User: What is the target, and where does the binder sit?

Model: It is a Zn-ribbon-containing, possibly RNA-binding protein from Lunatimonas lonarensis, or perhaps one domain of it. The site is mostly helical, mixing hydrophobic and charged side chains. Nothing here is measured in a lab: structures and outcomes alike are computed predictions.

User: The binder is a nanobody, numbered sequentially along its chain rather than by an antibody scheme.

Target sequence: MQWQQKDSSRKRDTAPLKDVFDELLEAYRIKDRYNERKVVAEWESLMGKTVASRTSSISVKNRILYIRLSSGAIKKELMMHKSKVMDLIAEKYGDQVIKDIVFL

Starting nanobody: QVQLVESGGGLVQPGGSLRLSCAASGFTFSDAEMNWYRQVPGQGLEWVTSILTLDITFYADSVKGRFTVSRDNPKSTVSLQMNSLKPEDTGVYYCMANRLEDPGIEHWGQGTQVTVSS

In silico complex, binder last:
Amino acid sequence: MQWQQKDSSRKRDTAPLKDVFDELLEAYRIKDRYNERKVVAEWESLMGKTVASRTSSISVKNRILYIRLSSGAIKKELMMHKSKVMDLIAEKYGDQVIKDIVFL
Amino acid sequence: QVQLVESGGGLVQPGGSLRLSCAASGFTFSDAEMNWYRQVPGQGLEWVTSILTLDITFYADSVKGRFTVSRDNPKSTVSLQMNSLKPEDTGVYYCMANRLEDPGIEHWGQGTQVTVSS
């Protein structure tokens, strides 16, 4: 019988549960960092022309979005509605991408 | 085909009020930033106000506190309530849309005349 296997020592070649969990965590971190860069790259399609055309610089460091606006009036209004901007970013990119916005 | 049609302009005395309306069709209205511009005779276009898809509003300093922009997404309309009108508010008022999917493209209405005269 070709199918007779006496080999009770047949190993299951599975990664330890910790190693699989660690790989999943790293994949999520890479995805979050990729989406972090998309917030910057897609700023105009996210916030529209009025905000984007008056954004003189935009960057992310340590999950904080730094926005410099060339209009004090627009800056003040966005600061008053920071939670709406945060919700929009979380809805499109995930809630682990940006943890805060700083208006410069 | 994108269309914007302004209405509600007219003649009003200083201190009076007008409400402008802009009816939009041919695009997903809720995905567009809506803007009001005005043209004073002999001058270029002046930005008046914008309302984002988030309902966040911005105003030129010359109209802040007197004008209120609003949108009604189910009706595909944006409105401009103009209070405490002054002769310097006289001009042709234009509605303009920027769709988020193509924000470099400006869609303009034909304009409505507002005249503030004593």

Take p.Thr53Ile in the CDR2 loop, where threonine has no steady target contact. In which direction does it push predicted binding?

Model: Sharply downward, and the mutant cannot be placed reliably on the target. Contacts don't explain this, though threonine may help shape the loop. The starting design remains the current lead.

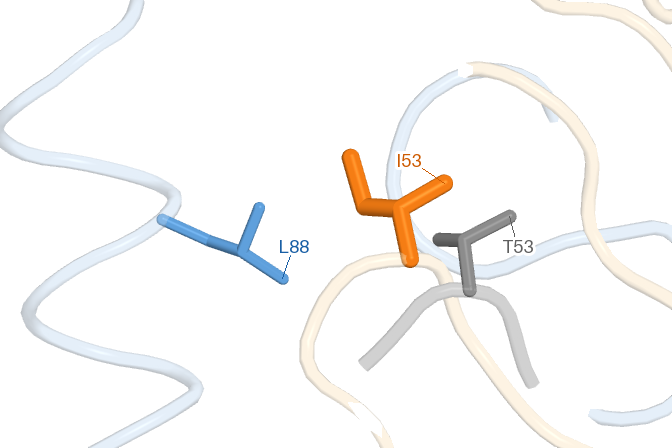
The mutation p.Thr53Ile near target Leu88, with the old side chain gray, the new one orange and target residues blue. Throughout, dashed lines are the polar contacts of just the one model drawn; the text counts only contacts that most of the models share.

User: Asp55 in CDR2 grazes target Lys84. Is predicted binding gained or reduced with p.Asp55Leu?

Model: Neither; it's about unchanged, so the current lead stays. Leucine makes no lasting contact, and the aspartate's charge apparently contributes little.

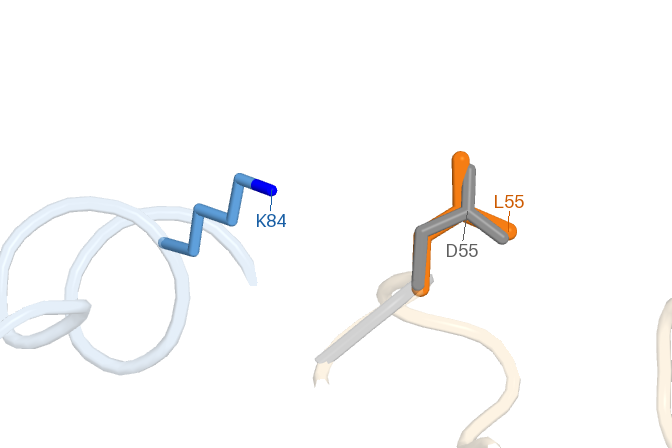
The mutation p.Asp55Leu with target Lys84.

User: Next come p.Glu33His and p.Asn35Tyr in CDR1, with p.Ile56His and p.Thr57Tyr in CDR2. Glu33 hydrogen-bonds to target Thr50 and the Lys49 and Thr50 backbone, and Asn35 brushes Thr50. Ile56 rests against target His81, and Thr57 skims Glu77. Is the prediction beneficial, detrimental or neutral?

Model: Strongly detrimental, so the set is dropped. No dependable binding arrangement emerges. Rings may disrupt the polar fit around target Thr50, but no single mutation can be blamed.

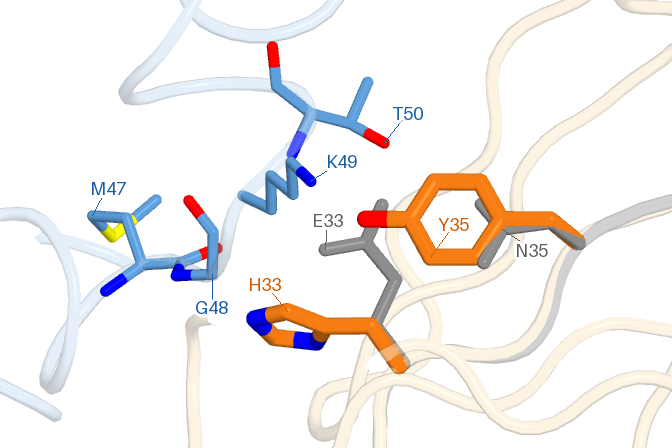
The mutations p.Glu33His and p.Asn35Tyr, laid onto the earlier design's pose, with target Met47, Gly48, Lys49 and Thr50.

User: Asn98 in CDR3 lies against target Lys49. Which way does p.Asn98Asp move predicted binding?

Model: Downward, and it is discarded. The mutant's placement is uncertain, so no contacts explain why a seemingly complementary charge fails to help.

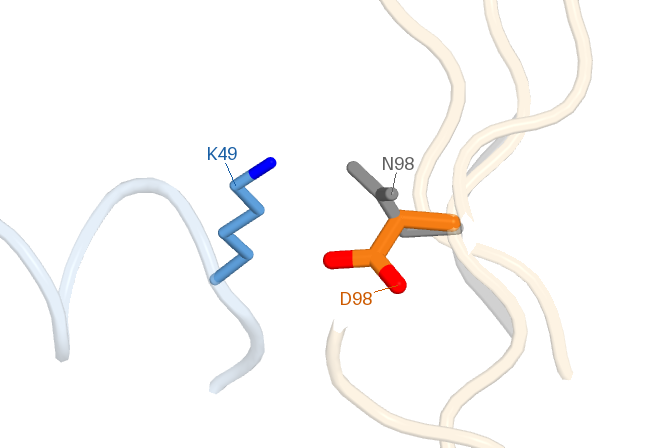
The mutation p.Asn98Asp with target Lys49.

User: Does p.Thr57Tyr alone, replacing the threonine that skims target Glu77, gain or reduce predicted binding?

Model: Neither, and it is not kept. Tyrosine also just skims Glu77, suggesting a peripheral position with room for a ring.

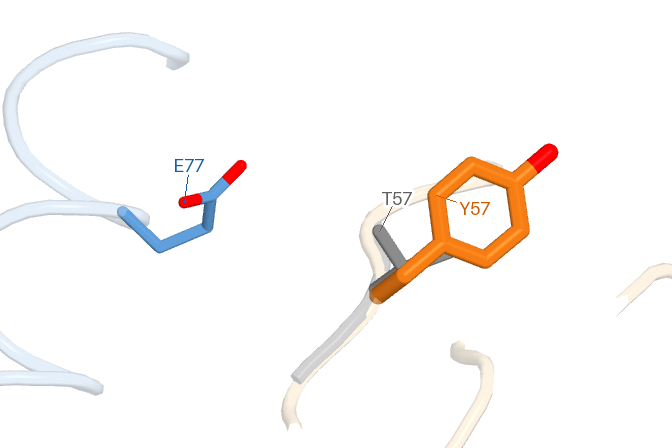
The mutation p.Thr57Tyr with target Glu77.

User: Now combine p.Leu52Pro, p.Leu54Ile, p.Asn98Asp and p.Leu100Val. In CDR2, Leu52 grazes target Met47 and Val51, while Leu54 contacts Lys84 and Leu88 and hydrogen-bonds to Lys84 through its backbone. In CDR3, Asn98 meets target Lys49, and Leu100 brushes the stretch from Glu44 to Gly48. Which label fits the prediction?

Model: Neutral, so the current lead stands. Pro52 has no steady contact, Ile54 meets target Met47 and Leu88, Asp98 forms a salt bridge with Lys49, and Val100 touches Glu44 and Ser45. Since Asp98 alone is unfavorable, gains and losses may be cancelling.

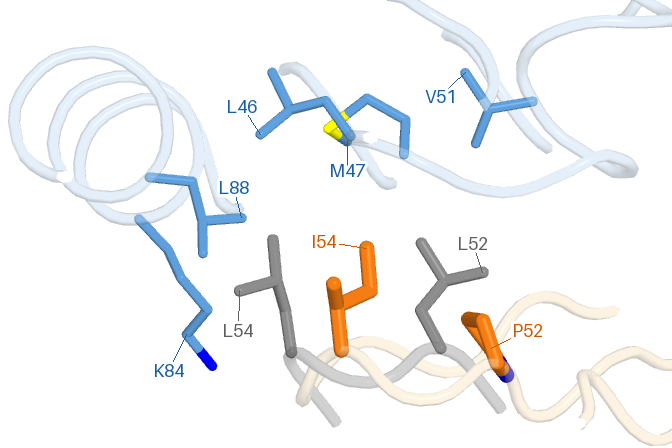
The mutations p.Leu54Ile and p.Leu52Pro with target Leu46, Met47, Val51, Lys84 and Leu88.

User: Where does p.Leu54Ile alone, at that contact with target Lys84 and Leu88, send predicted binding?

Model: Steeply upward, and this mutant becomes the current lead. The backbone hydrogen bond goes, but Ile54 nestles against target Lys84, Val85 and Leu88, and the binder's Leu52 settles against Val51. Isoleucine branches closer to the backbone, a shape that probably suits this hydrophobic helix face better.

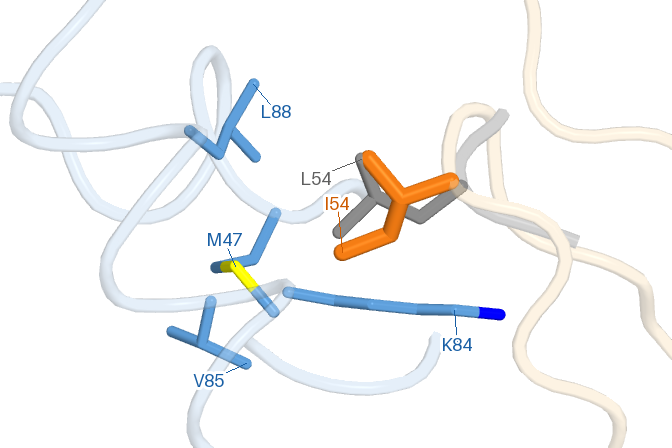
The mutation p.Leu54Ile with target Met47, Lys84, Val85 and Leu88.

User: Consider p.Asn35Thr, p.Ile56Leu, p.Phe58Leu and p.Pro103Lys. Asn35 brushes target Thr50, and Ile56 contacts Leu78 and His81. Phe58 in CDR2 covers target Thr50, Val51, Ile74 and Glu77, and Pro103 in CDR3 meets Glu44. Is predicted binding gained or reduced?

Model: Greatly reduced, so none is kept. Of those target contacts, Leu58 retains only Glu77, Leu56 only His81 and Lys103 none, while Thr35 still brushes Thr50. Lost hydrophobic coverage is a plausible cause, though the mutations aren't separated.

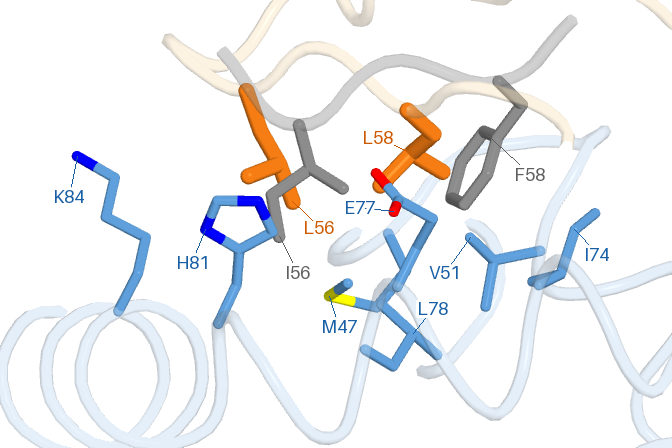
The mutations p.Phe58Leu and p.Ile56Leu with target Met47, Val51, Ile74, Glu77, Leu78, His81 and Lys84.

User: Another mutant carries p.Leu52Met, p.Asn98Gln, p.Glu101Asp and p.Ile105Glu. Leu52 touches target Val51 and Asn98 touches Lys49; the other two, in CDR3, have no steady contact. What is the predicted label?

Model: Beneficial, and all four pass into the current lead. Met52 meets target Met47, and Gln98 hydrogen-bonds to Glu44 and the Lys49 backbone, while Asp101 and Glu105 stay clear. The binder's Asn35 gains a hydrogen bond to target Thr50, though Ile54 loses Val85. Glutamine's longer reach may help, but the credit belongs to the group.

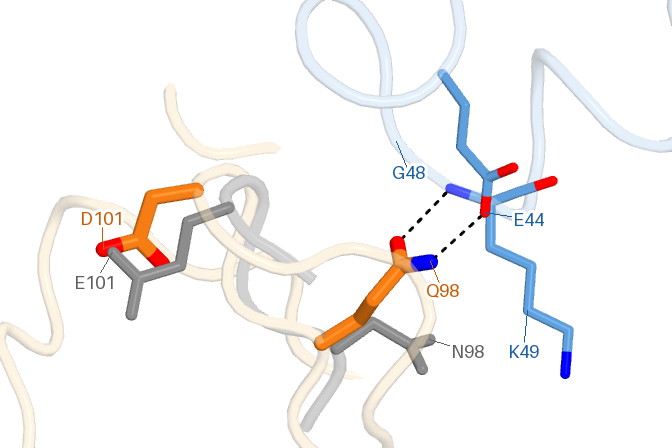
The mutations p.Asn98Gln and p.Glu101Asp with target Glu44, Gly48 and Lys49.

User: Phe58 now spans target Thr50, Val51, Ile74, Glu77 and Leu78. In which direction does p.Phe58Trp push predicted binding?

Model: Far downward, so phenylalanine stays. Tryptophan touches the same residues, but the binder's Gln98 loses its hydrogen bonds and Pro103 leaves target Ser45. The larger ring may shift the nanobody enough to loosen CDR3.

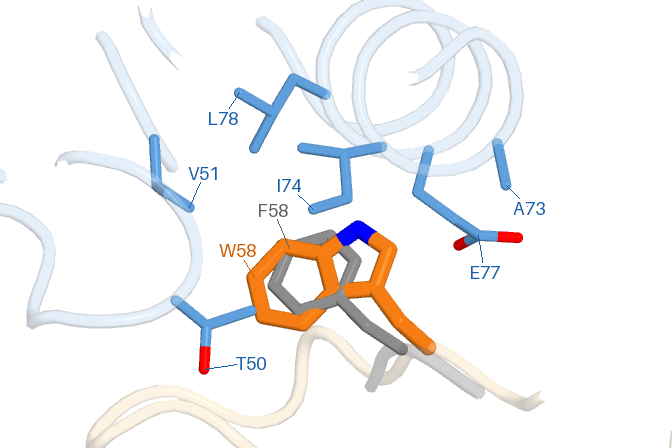
The mutation p.Phe58Trp with target Thr50, Val51, Ala73, Ile74, Glu77 and Leu78.

User: Leu100 leans on target Ser45, and Pro103 on Glu44 and Ser45. Do p.Leu100Ser and p.Pro103Arg gain or reduce predicted binding?

Model: They reduce it and are dropped. Ser100 only grazes target Ser45, and Arg103 finds no lasting partner. Lost nonpolar contact or lost proline rigidity could be responsible.

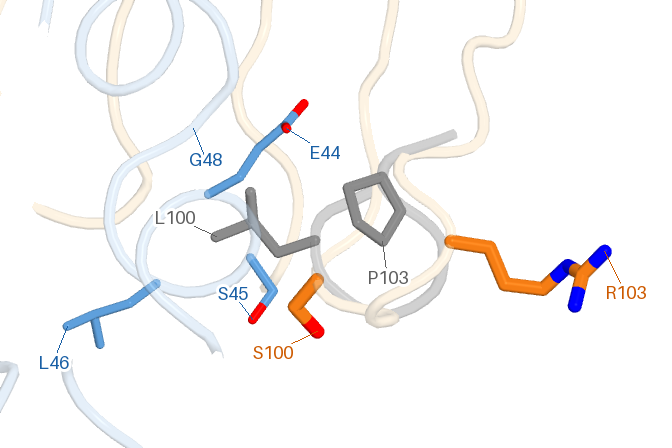
The mutations p.Leu100Ser and p.Pro103Arg with target Glu44, Ser45, Leu46 and Gly48.

User: Take p.Glu33Gln, p.Ile54Leu, p.Ile56Phe and p.Thr57Arg. Glu33 touches target Gly48 and hydrogen-bonds to Lys49 and Thr50. Ile54 contacts target Lys84 and Leu88, Ile56 contacts His81 and Lys84, and Thr57 skims Glu77. Beneficial, detrimental or neutral in the prediction?

Model: Severely detrimental, leaving the current lead in place. The mutant finds no convincing position on the target. Undoing the favorable Ile54 probably contributes, but the others may too.

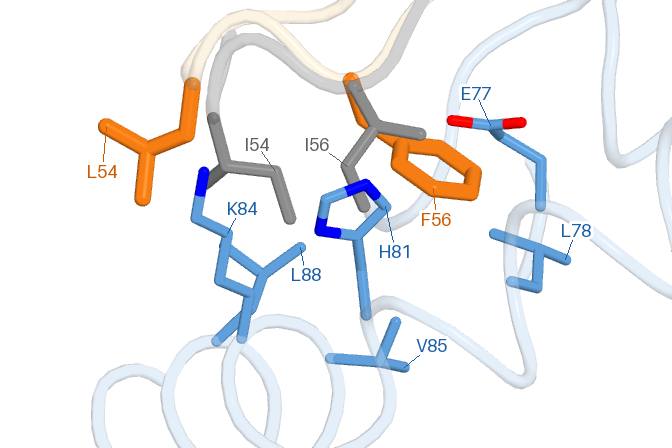
The mutations p.Ile56Phe and p.Ile54Leu, laid onto the earlier design's pose, with target Glu77, Leu78, His81, Lys84, Val85 and Leu88.

User: Met52 sits against target Met47, while Arg99 in CDR3 has no steady contact. Which way do p.Met52Leu and p.Arg99Pro move predicted binding?

Model: Downward, so neither is kept. Leu52 switches to target Val51, Pro99 makes no steady contact, and the binder's Asn35 and framework Trp47 lose their hold on target Thr50. Methionine may seat the nanobody better, or proline may distort CDR3.

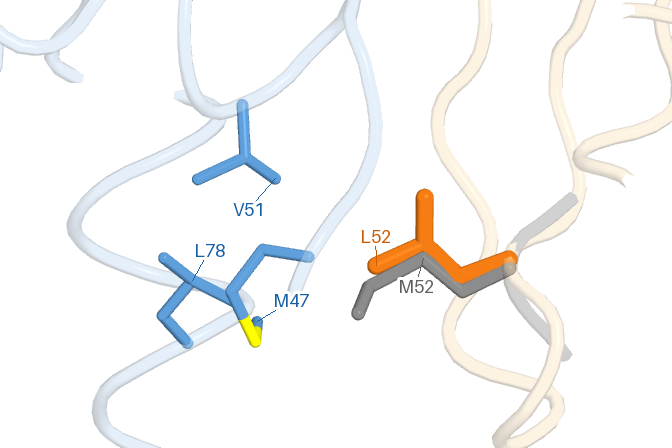
The mutation p.Met52Leu with target Met47, Val51 and Leu78.

User: Is predicted binding gained or reduced with p.Met52Asn and p.Ile54Leu, replacing the side chains against target Met47, Lys84 and Leu88?

Model: Heavily reduced, and the pair is discarded. Asn52 hardly reaches target Met47. Leu54 keeps Leu88 and regains its backbone hydrogen bond to Lys84, but the binder's Gln98 loses its hydrogen bonds. A polar residue and a less suitable branch likely fit this hydrophobic patch poorly.

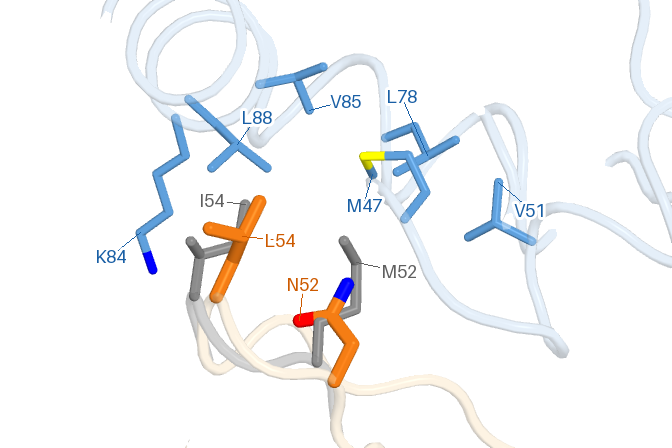
The mutations p.Ile54Leu and p.Met52Asn with target Met47, Val51, Leu78, Lys84, Val85 and Leu88.

User: Choose a predicted label for p.Phe58Thr with p.Leu100Phe. Phe58 covers the target patch around Val51 and Ile74, and Leu100 touches Ser45.

Model: Strongly detrimental, so the current lead holds. No trustworthy complex emerges. Threonine is probably too small to replace the ring, although Phe100 may share the blame.

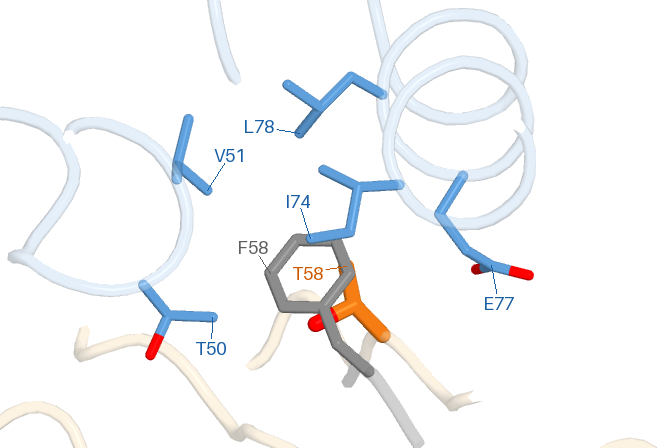
The mutation p.Phe58Thr with target Thr50, Val51, Ile74, Glu77 and Leu78.

User: Asn35 hydrogen-bonds to target Thr50, and Leu100 contacts Ser45. Where do p.Asn35Ser and p.Leu100Tyr send predicted binding?

Model: Sharply downward, and both are dropped. Tyr100 touches target Ser45, Leu46 and Lys92, hydrogen-bonding to the last, while Ser35 loses the bond to Thr50. Serine may be too short, or tyrosine too bulky; new contacts don't guarantee a better prediction.

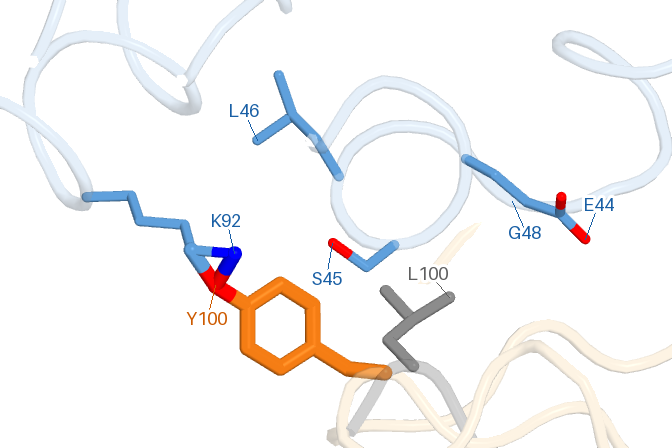
The mutation p.Leu100Tyr with target Glu44, Ser45, Leu46, Gly48 and Lys92.

User: Does p.Leu100Val alone, beside target Ser45, gain or reduce predicted binding?

Model: It reduces it, so leucine stays. Valine only brushes Ser45, suggesting that leucine's extra length matters.

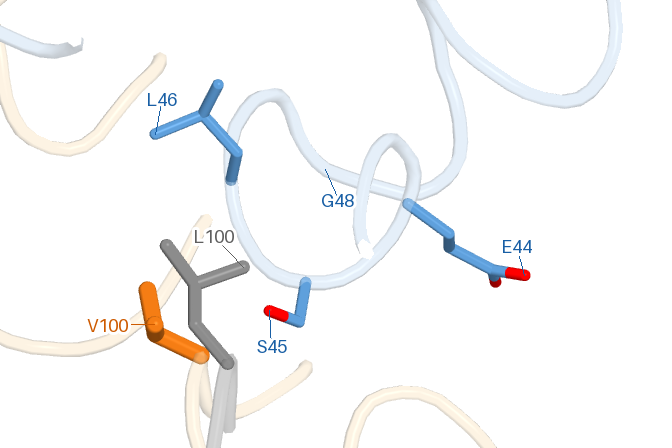
The mutation p.Leu100Val with target Glu44, Ser45, Leu46 and Gly48.

User: In CDR3, Gly104 has no steady contact and Glu106 forms a salt bridge with target Lys49. How does the prediction label p.Gly104Ser with p.Glu106Leu?

Model: Beneficial, and this becomes the current lead. Leu106 lies along target Lys49, and Ser104 makes no steady contact. The binder's Gln98 adds target Gly48, while Glu33 loses its bond to the Lys49 backbone. Leucine may suit lysine's hydrocarbon stem, or serine may steady the loop; neither is tested alone.

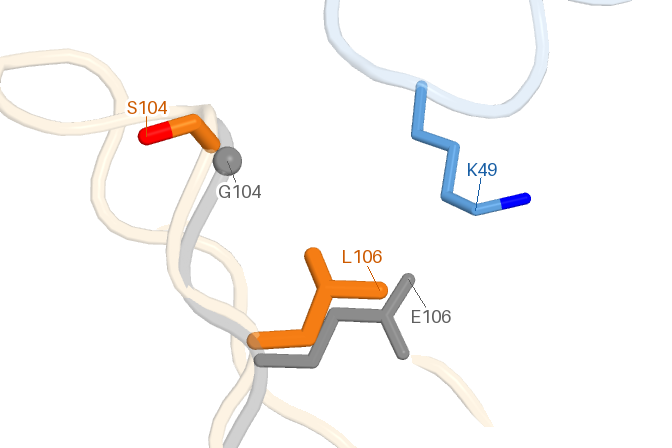
The mutations p.Glu106Leu and p.Gly104Ser with target Lys49.

User: Glu33 touches target Gly48 and hydrogen-bonds to the side chain and backbone of Thr50. In which direction does p.Glu33His push predicted binding?

Model: Far downward, so glutamate stays. His33 touches target Met47 and Gly48 and hydrogen-bonds to the backbone of Ser45, Leu46 and Gly48, but abandons Thr50. The carboxylate's grip on Thr50 appears to matter more than those replacements.

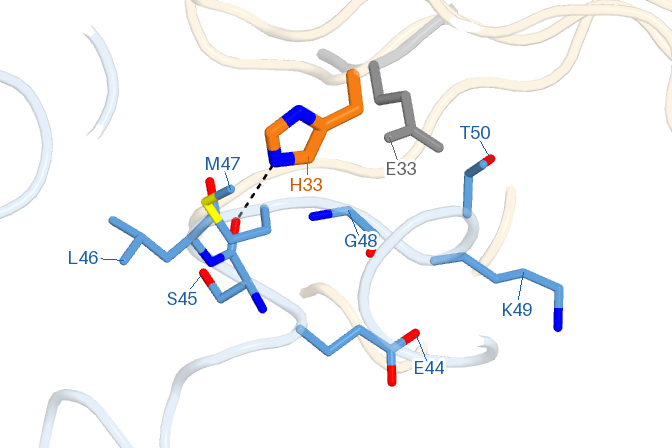
The mutation p.Glu33His with target Glu44, Ser45, Leu46, Met47, Gly48, Lys49 and Thr50.

User: Which design is best overall?

Model: The one carrying p.Leu52Met, p.Leu54Ile, p.Asn98Gln, p.Glu101Asp, p.Gly104Ser, p.Ile105Glu and p.Glu106Leu. It is predicted to bind far better than the start, with a confidently modelled interface.

Final nanobody: QVQLVESGGGLVQPGGSLRLSCAASGFTFSDAEMNWYRQVPGQGLEWVTSIMTIDITFYADSVKGRFTVSRDNPKSTVSLQMNSLKPEDTGVYYCMAQRLDDPSELHWGQGTQVTVSS

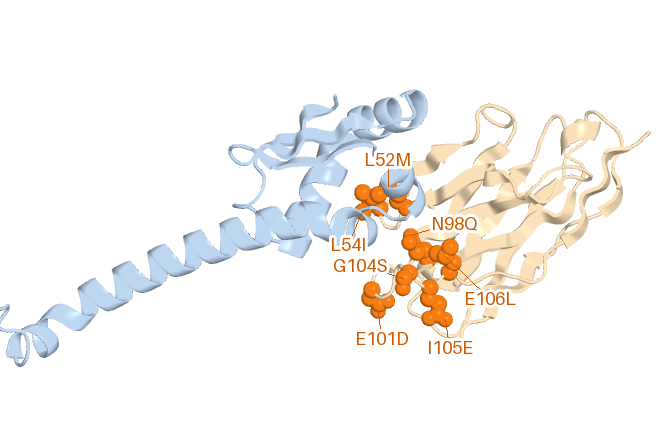
The whole final complex, with the target pale blue, the binder pale orange and side chains that differ from the start as orange spheres.

User: What does this target want from a binder?

Model: The predictions favor hydrogen-bonding partners around target Thr50, supplied by the binder's Glu33, Asn35 and Ser50, with Trp47 alongside. Next to these, they favor closely fitted hydrophobic side chains: Phe58 over target Val51, Ile74 and Leu78, Ile54 against Lys84 and Leu88, Ile56 against His81, and Met52 against Met47. Ile54 is the clearest individual gain.

In CDR3, they favor Gln98 reaching target Glu44 and Lys49, Leu106 along Lys49, and Leu100 and Pro103 near Ser45, though most of that evidence comes from combined mutations. Binder positions 55 and 57 tolerate the single replacements tried.

In the binder, the predictions argue against histidine at 33, isoleucine at 53, leucine at 54, tryptophan at 58, a lone switch to aspartate at 98 and valine at 100. Smaller side chains at 58 also fare poorly, though only tried in combinations. Overall, they favor precise fit over added bulk or simple charge pairing.